The binder covers a largely helical surface of an AhpC/TSA family protein from Paenibacillus, where leucine and tyrosine side chains lie among acidic residues and adjoining loops.

Target sequence: MVNDAGVLKNSHMKFFKSPRNFNVEAGDYFKNFVVNESGLKMYDLIKREHLLAIFLSIDCPTCEDSLHIIDSYSLKKPDVNIAVFINADDVTTQLLNDYYKGRIFISSVGKERMKDELQVFSFPRGFMLNKYGQVLRSEVCGADFAMDMLLMPLRKLSI

Starting nanobody (VHH): QVQLVESGGGLVQAGGTLKLSCAASGSFVARFLSAWYRQAPGKQRELVASITRDGRTAYADSVKGRFTISKDNAENTLYLRMNSLKPEDTAVYYCKALKISSADNDDYWGQGTQVTVSS

Backbone model:
Amino acid sequence: MVNDAGVLKNSHMKFFKSPRNFNVEAGDYFKNFVVNESGLKMYDLIKREHLLAIFLSIDCPTCEDSLHIIDSYSLKKPDVNIAVFINADDVTTQLLNDYYKGRIFISSVGKERMKDELQVFSFPRGFMLNKYGQVLRSEVCGADFAMDMLLMPLRKLSI
Amino acid sequence: QVQLVESGGGLVQAGGTLKLSCAASGSFVARFLSAWYRQAPGKQRELVASITRDGRTAYADSVKGRFTISKDNAENTLYLRMNSLKPEDTAVYYCKALKISSADNDDYWGQGTQVTVSS
């Protein structure tokens, strides 16, 4: 019965709910999240003092190109430690795991988790992590050039 | 939605040859990865062979050297040629292709094609 000038006030309070638009940047520590049902955590995947973490989604057309590029790089550079987190169903995730046969760690992570928990909002997205889980570089990655940029910190570390 | 239909199975004696086909029921674009799986009674479905968009192949150790995966993009068809068949190859064979450019997941397995290898 009261006209809802209060709708603006209530709308303002709802408007203060944070949209999740803060990106993870170089220098930040990536969250050490649980990556699968076994309780394995992201930092447990760090080997040879790095982890290249790549985030993909089934509904992302350029993510298919990322899978092709990752396949080629995993064969050419087997010492690069790669993990792929993909928003995909169980059948797709299993097919990828069967194909890569351990050259690449692959786990399904829902889009809501990527956005809300990990602050990954765009795909394909890559992060090069050091042994402490600190981001050395991040790229939107669907091309060979972006992959080369992600790998650049490894050249500096090996010098 | 693309449906994949397997064919070419049958009964064959050990040492024999079969060629399986997988045809799309609608428009089908070459995918990053296409694969053959098999499931023997009481066992989990396992990857047999896979082929990438650019033609790279991979095989389960149990079939390497005996089976050949191939595809014909113009005919929208995936093949599995099986030579030197063993009784252990007896299974229902299924094809799958990765569809990553669409919001629609294809989490469906078709009926497959039965391969039976007798001693």
């Amino acid at each position: 019965m009261v006209n809802d000038a209060g709708v603006l006030k209530n709308s303002h309070m709802k408007f203060f709910k944070s949209p999740r638009n803060f990106n993870v940047e170089a220098g930040d520590y990536f969250k050490n999240f649980v990556v699968n049902e076994s309780g394995l955590k992201m930092y447990d995947l760090i080997k040879r003092e790095h982890l290249l973490a790549i985030f993909l989604s089934i509904d992302c057309p350029t993510c298919e190109d990322s899978l092709h590029i990752i396949d080629s790089y995993s064969l050419k550079k087997p010492d690069v430690n790669i993990a792929v987190f993909i928003n995909a169903d169980d059948v797709t995730t299993q097919l990828l795991n069967d194909y890569y046969k351990g050259r690449i760690f692959i786990s399904s992570v829902g889009k809501e988790r990527m956005k809300d928990e990990l602050q990954v909002f765009s795909f394909p997205r890559g992060f090069m992590l050091n042994k402490y889980g600190q981001v050395l570089r991040s790229e939107v990655c669907g091309a060979d050039f972006a992959m080369d940029m992600l790998l650049m910190p490894l050249r500096k570390l090996s010098i | 939605q693309v449906q994949l239909v397997e064919s070419g199975g049958g009964l064959v004696q050990a040492g024999g040859t079969l060629k399986l086909s997988c045809a799309a029921s609608g428009s089908f674009v070459a995918r990053f990865l296409s694969a053959w799986y098999r499931q023997a009674p009481g066992k989990q479905r396992e990857l047999v062979a896979s082929i990438t968009r650019d033609g790279r192949t991979a095989y389960a150790d149990s079939v390497k050297g005996r089976f050949t995966i191939s595809k014909d993009n113009a005919e929208n068809t995936l093949y599995l040629r099986m030579n030197s068949l063993k009784p252990e190859d007896t299974a229902v064979y299924y094809c799958k292709a990765l569809k990553i450019s669409s919001a629609d997941n294809d989490d469906y397995w078709g009926q497959g094609t039965q391969v039976t290898v007798s001693s």

Residues are numbered sequentially along each chain, not by an antibody scheme. All structures and binding outcomes described here are computed, and none is measured.

At the start, the binder's Phe32 and Leu33 in CDR1 rest against the target's helices, while Arg53 and Arg56 in CDR2 pair with its acids. CDR3 and the framework supply further contacts. Each candidate is compared with the parent sequence, the best design up to that point, and its mutations are carried forward only if it improves on that sequence.

## Candidate 1: F32H and R53K

With F32H and R53K, predicted binding is unchanged. His32 hydrogen-bonds to target Glu64 but gives up the phenylalanine's packing against Leu67, His68 and Leu96. Lys53 keeps the salt bridge to target Asp65, loses that to Glu64 and meets His68. The new contacts may offset those lost.

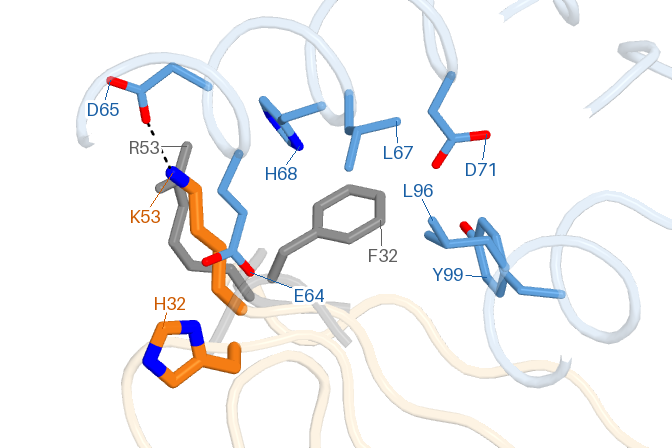
F32H and R53K near target Glu64, Asp65 and His68, with old side chains gray, new ones orange and target residues blue. Dashes in these pictures mark polar contacts in a single prediction; only those that persist from model to model count as bonds in the text.

## Candidate 2: R31K and S101F

R31K with S101F is predicted to weaken binding. Either side chain at binder position 31 only grazes target Glu64. In CDR3, Ser101 lies against target Pro61, whereas Phe101 finds no lasting partner. Polar links to target Glu64, Asp98 and Lys101 also disappear, suggesting a wider disturbance.

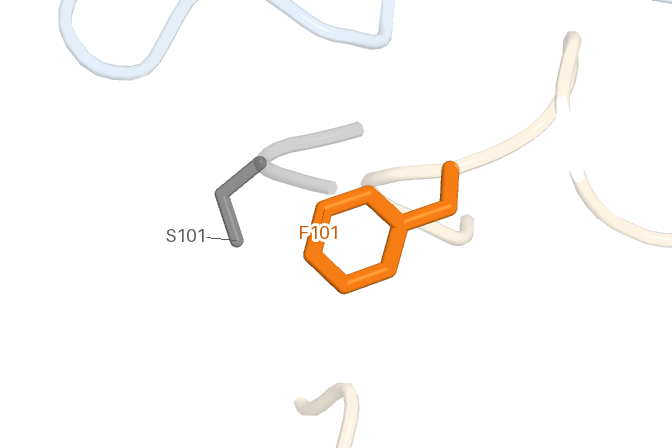
S101F, with the old binder overlaid on the new pose and no target residue near enough to draw.

## Candidate 3: A30S and D54Y

Together, A30S and D54Y are predicted to strengthen binding. In CDR2, Asp54 hardly reaches target His68, but Tyr54 packs against it. An aromatic ring plausibly suits this histidine, and its acidic neighbours, better than a carboxylate does. Ser30 makes no stable contact, so the tyrosine is the likelier contributor, although it is not tested alone. Both mutations enter the parent sequence.

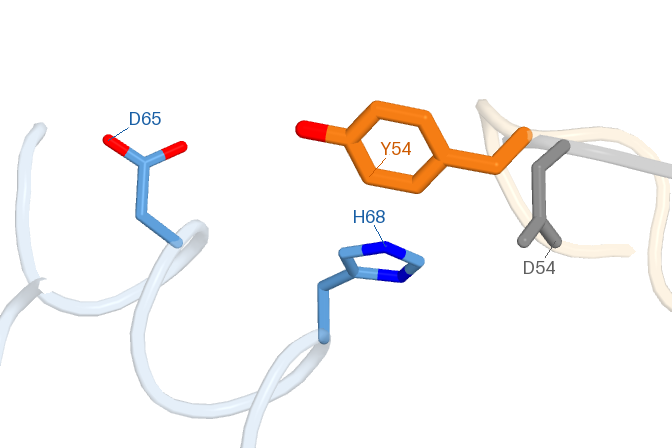
D54Y beside target Asp65 and His68.

## Candidate 4: S50D and R56W

The pair S50D and R56W is predicted to be severely damaging, and the complex cannot be modelled reliably. In the parent sequence, Arg56 forms a salt bridge with target Asp71 and leans on Leu75, while Ser50 skims target Tyr99. Tryptophan cannot replace that charge pair, and an added aspartate may be repelled by the acidic surface.

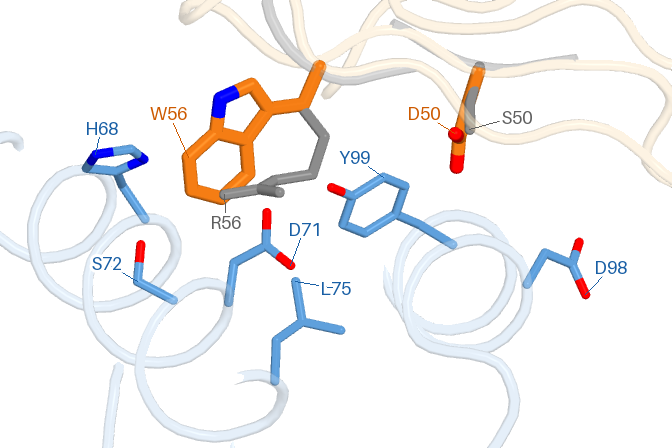
S50D and R56W overlaid on the earlier pose, near target Asp71, Leu75, Asp98 and Tyr99.

## Candidate 5: Y54S and S102P

Predicted binding is reduced by Y54S with S102P. The short Ser54 loses most of the tyrosine's contact with target His68. In CDR3, Pro102 touches target Pro61 but lacks the serine's backbone hydrogen bond to Asp59, perhaps because proline has no amide hydrogen to donate. Either loss could matter.

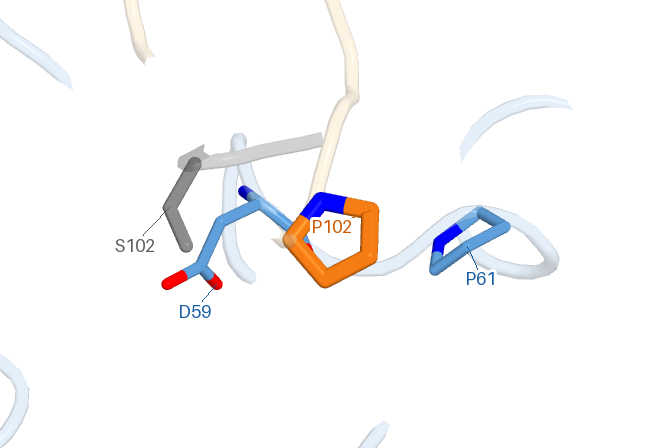
S102P near target Asp59 and Pro61, with the old binder overlaid on the new pose.

## Candidate 6: F32A and I100F

Combining F32A with I100F is predicted to weaken binding greatly. Alanine removes a ring that covers target Glu64, Leu67 and His68, while phenylalanine enlarges a CDR3 residue that only brushes target Ile58 and Asp59. No dependable structure emerges, so the two effects cannot be separated.

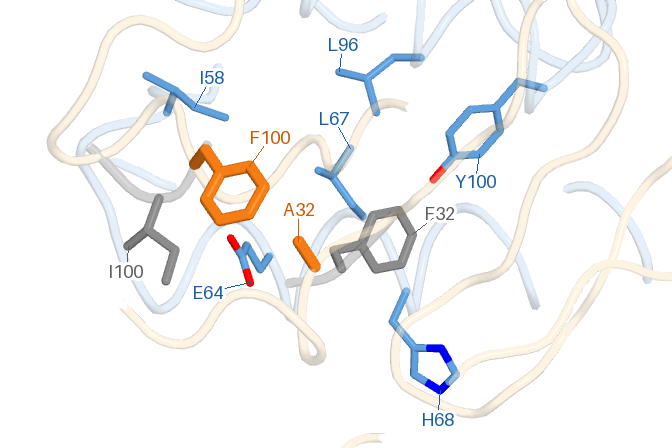
F32A and I100F overlaid on the earlier pose, near target Ile58, Glu64, Leu67 and His68.

## Candidate 7: L33E and Y54N

With L33E and Y54N, predicted binding is sharply reduced, and the binder's placement becomes uncertain. Leu33 of the parent sequence sits against target Leu95, Leu96 and Tyr99, a hydrophobic patch where burying a glutamate would probably be costly. Asn54 also removes the ring that meets target His68.

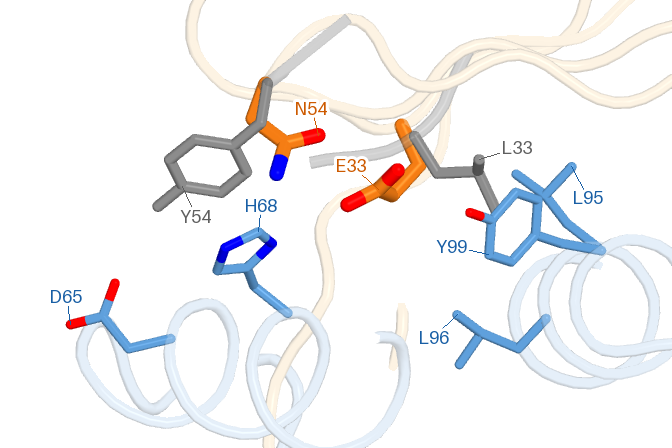
L33E and Y54N overlaid on the earlier pose, near target His68, Leu95, Leu96 and Tyr99.

## Candidate 8: Y59Q and K99L

Y59Q and K99L are together predicted to be very damaging, leaving no convincing complex. The binder's Tyr59 has a backbone hydrogen bond with target Lys101, and its Lys99 lies just within reach of target Ile58 and Asp89. These modest contacts do not explain so large a loss.

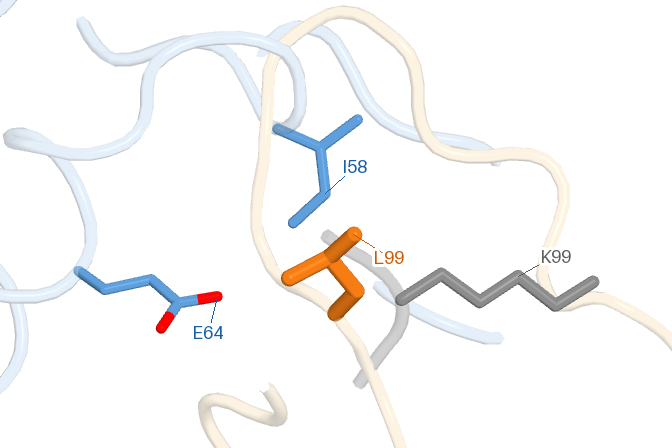
K99L overlaid on the earlier pose, near target Ile58 and Glu64.

## Candidate 9: I100F and D107H

Predicted binding is improved by I100F with D107H. Where Ile100 makes only glancing contact, Phe100 settles among target Ser57, Ile58, Cys60, Cys63, Glu64, Leu67 and Ile86, apparently filling a largely nonpolar pocket. The neighbouring binder Ser101 gains a main-chain hydrogen bond with target Ile58.

His107 hydrogen-bonds to target Asp89, where Asp107 brings two negative charges together. Better packing and relief of repulsion may both contribute, and both mutations join the parent sequence.

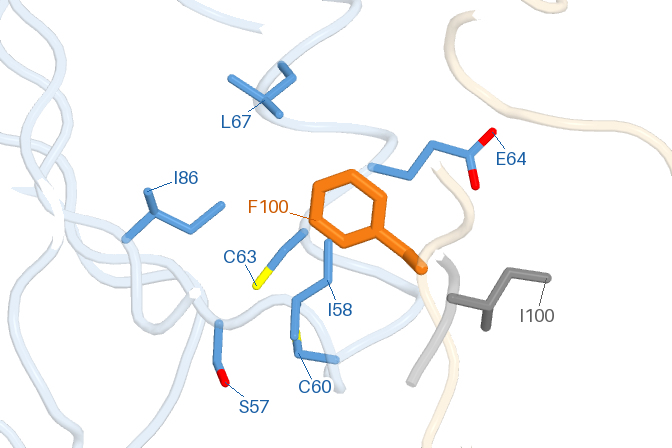
I100F among target Ser57, Ile58, Cys60, Cys63, Glu64, Leu67 and Ile86.

## Candidate 10: Y54S and H107N

Y54S with H107N is predicted to weaken binding markedly. Asn107 preserves the hydrogen bond to target Asp89, but Ser54 again scarcely reaches target His68, and nearby binder residues Ala58 and Tyr59 lose their contacts. This points toward a loosened CDR2, without excluding a cost from the asparagine.

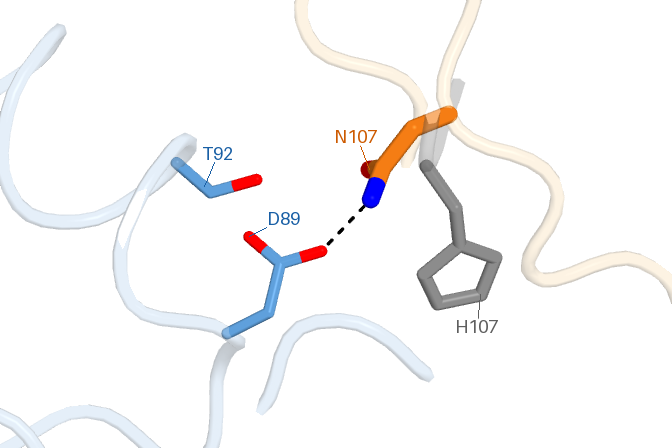
H107N near target Asp89 and Thr92, with the old binder overlaid on the new pose.

## Candidate 11: S50F and Y59D

After S50F and Y59D, predicted binding is greatly reduced. Phe50 gains packing against target Tyr99, but binder Ala58 loses its own, and Asp59 of the binder does not keep the backbone bond to target Lys101. Crowding by the ring or the added negative charge may outweigh the new contacts.

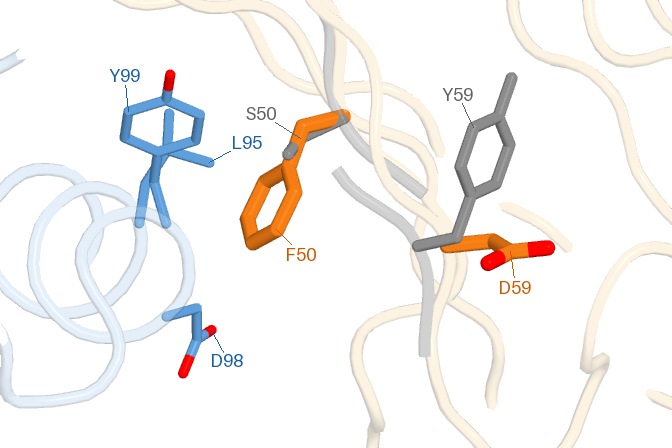
S50F and Y59D with target Leu95, Asp98 and Tyr99.

## Candidate 12: F32L and Y54T

F32L with Y54T is predicted to be highly damaging. Neither new side chain holds a steady contact, so the packing of Phe32 against target Glu64 and Leu67 disappears along with that of Tyr54 against target His68. The short, branched threonine may simply lack the necessary reach.

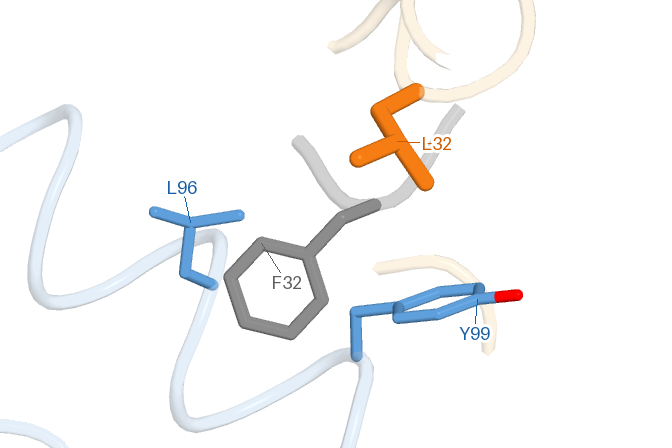
F32L near target Leu96 and Tyr99, with the old binder overlaid on the new pose.

## Candidate 13: F32A and Y54L

F32A and Y54L are predicted to be tolerated. Ala32 still touches target Glu64, though no longer Leu67, and Leu54 maintains packing against target His68. Neither ring therefore seems essential in this background. Binder Tyr59 also loses its backbone bond to target Lys101 without evident cost.

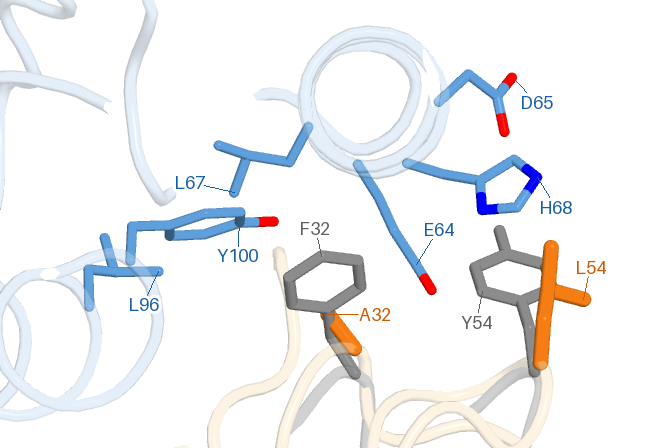
F32A and Y54L near target Glu64, Leu67 and His68.

## Candidate 14: T52Y and F100L

T52Y and F100L are predicted to weaken binding substantially. Tyr52 keeps the threonine's contact with target Tyr99 and adds hydrogen bonds to His68 and Asp71. Leu100 gains backbone bonds but, unlike phenylalanine, misses target Ser57, Cys60 and Ile86. An underfilled pocket is a plausible cause, though the bulkier Tyr52 may also carry a cost.

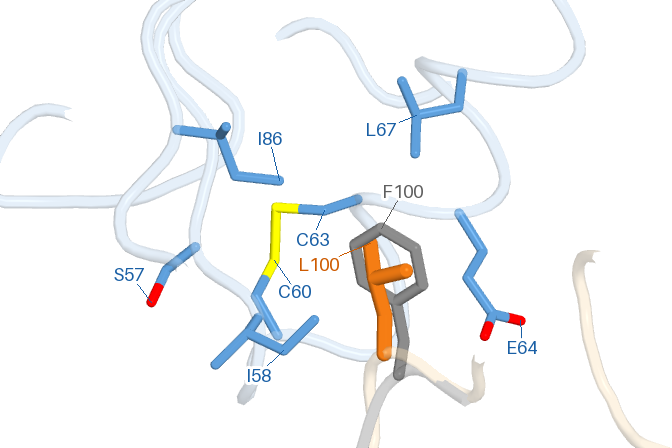
F100L among target Ser57, Ile58, Cys60, Cys63, Leu67 and Ile86.

## Candidate 15: R53Q and Y54K

With R53Q and Y54K, predicted binding is reduced. Gln53 exchanges a salt bridge to target Glu64 for a hydrogen bond to His68, while Lys54 packs against that histidine as the tyrosine does. The lost charge pair may be responsible, or lysine may be a poorer packing partner.

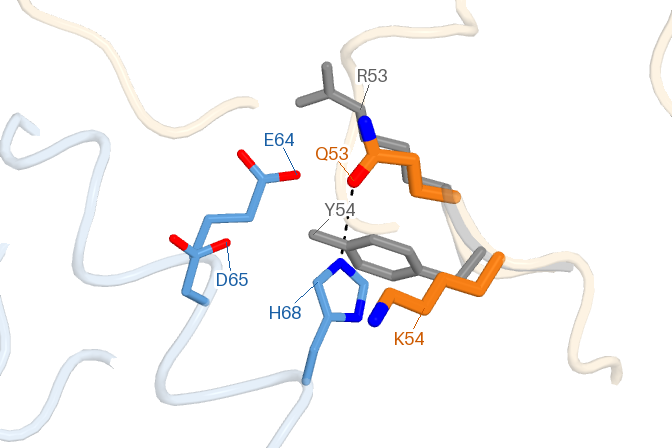
R53Q and Y54K beside target Glu64, Asp65 and His68.

## Candidate 16: F32A and L33I

F32A with L33I leaves predicted binding essentially unchanged. Ala32 again retains only target Glu64. Ile33 stays against target Tyr99 but loses the leucine's contacts with Leu95 and Leu96, suggesting that this patch accepts some variation in hydrophobic shape.

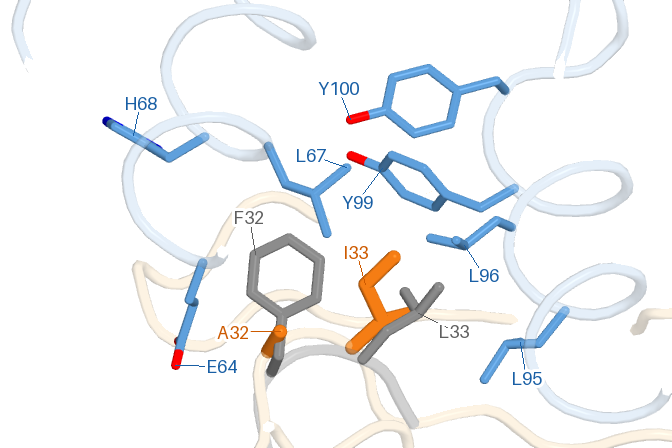
F32A and L33I near target Glu64, Leu95, Leu96 and Tyr99.

## Candidate 17: F32A and D106W

The combination of F32A and D106W is predicted to be tolerated. Ala32 gives up target Leu67, while Trp106 reaches target Ile58 and Asp59 from a CDR3 position that has no stable contact in the parent sequence. The extra packing brings no net predicted gain, and neither mutation is kept.

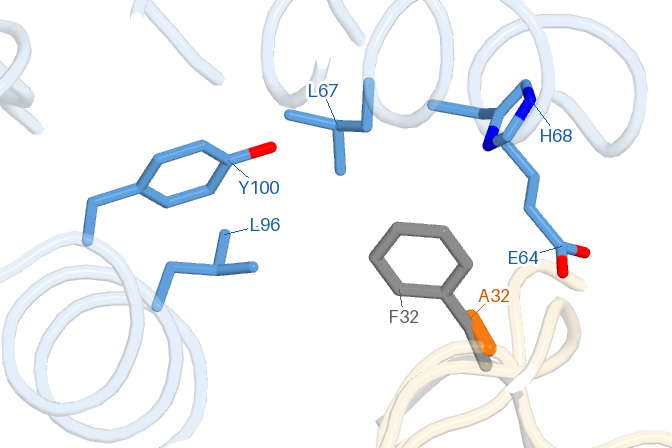
F32A near target Glu64, Leu67 and His68.

## What this surface asks of a binder

The best design is candidate 9, which carries A30S, D54Y, I100F and D107H. Its predicted binding is far better than that of the starting nanobody, and its interface is modelled with confidence.

Final sequence: QVQLVESGGGLVQAGGTLKLSCAASGSFVSRFLSAWYRQAPGKQRELVASITRYGRTAYADSVKGRFTISKDNAENTLYLRMNSLKPEDTAVYYCKALKFSSADNDHYWGQGTQVTVSS

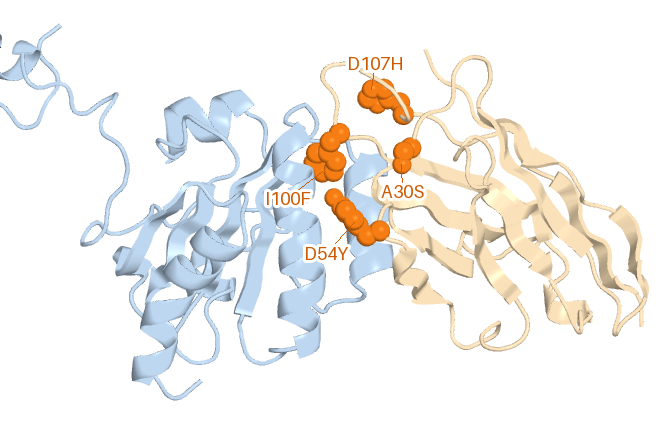
The final complex, with the target pale blue, the binder pale orange and side chains that differ from the start as orange spheres.

In CDR3, the predictions favor phenylalanine at position 100, filling the pocket around target Cys60, Cys63 and Ile86, together with histidine at 107 opposite target Asp89. In CDR2, they favor tyrosine or leucine at 54 against target His68, and positive side chains at 53 and 56 facing target Glu64, Asp65 and Asp71. Binder position 33 suits a hydrophobic residue against target Tyr99, while position 32 accepts alanine once Phe100 and His107 are both present.

The predictions disfavor short polar residues at binder position 54, new acids at 33, 50 or 59, and large rings at 50, 52, 56 or 101. Tyr59 is best retained, since both candidates that replace it fare much worse. Because every mutation is tried with a partner, these preferences for individual positions remain inferences.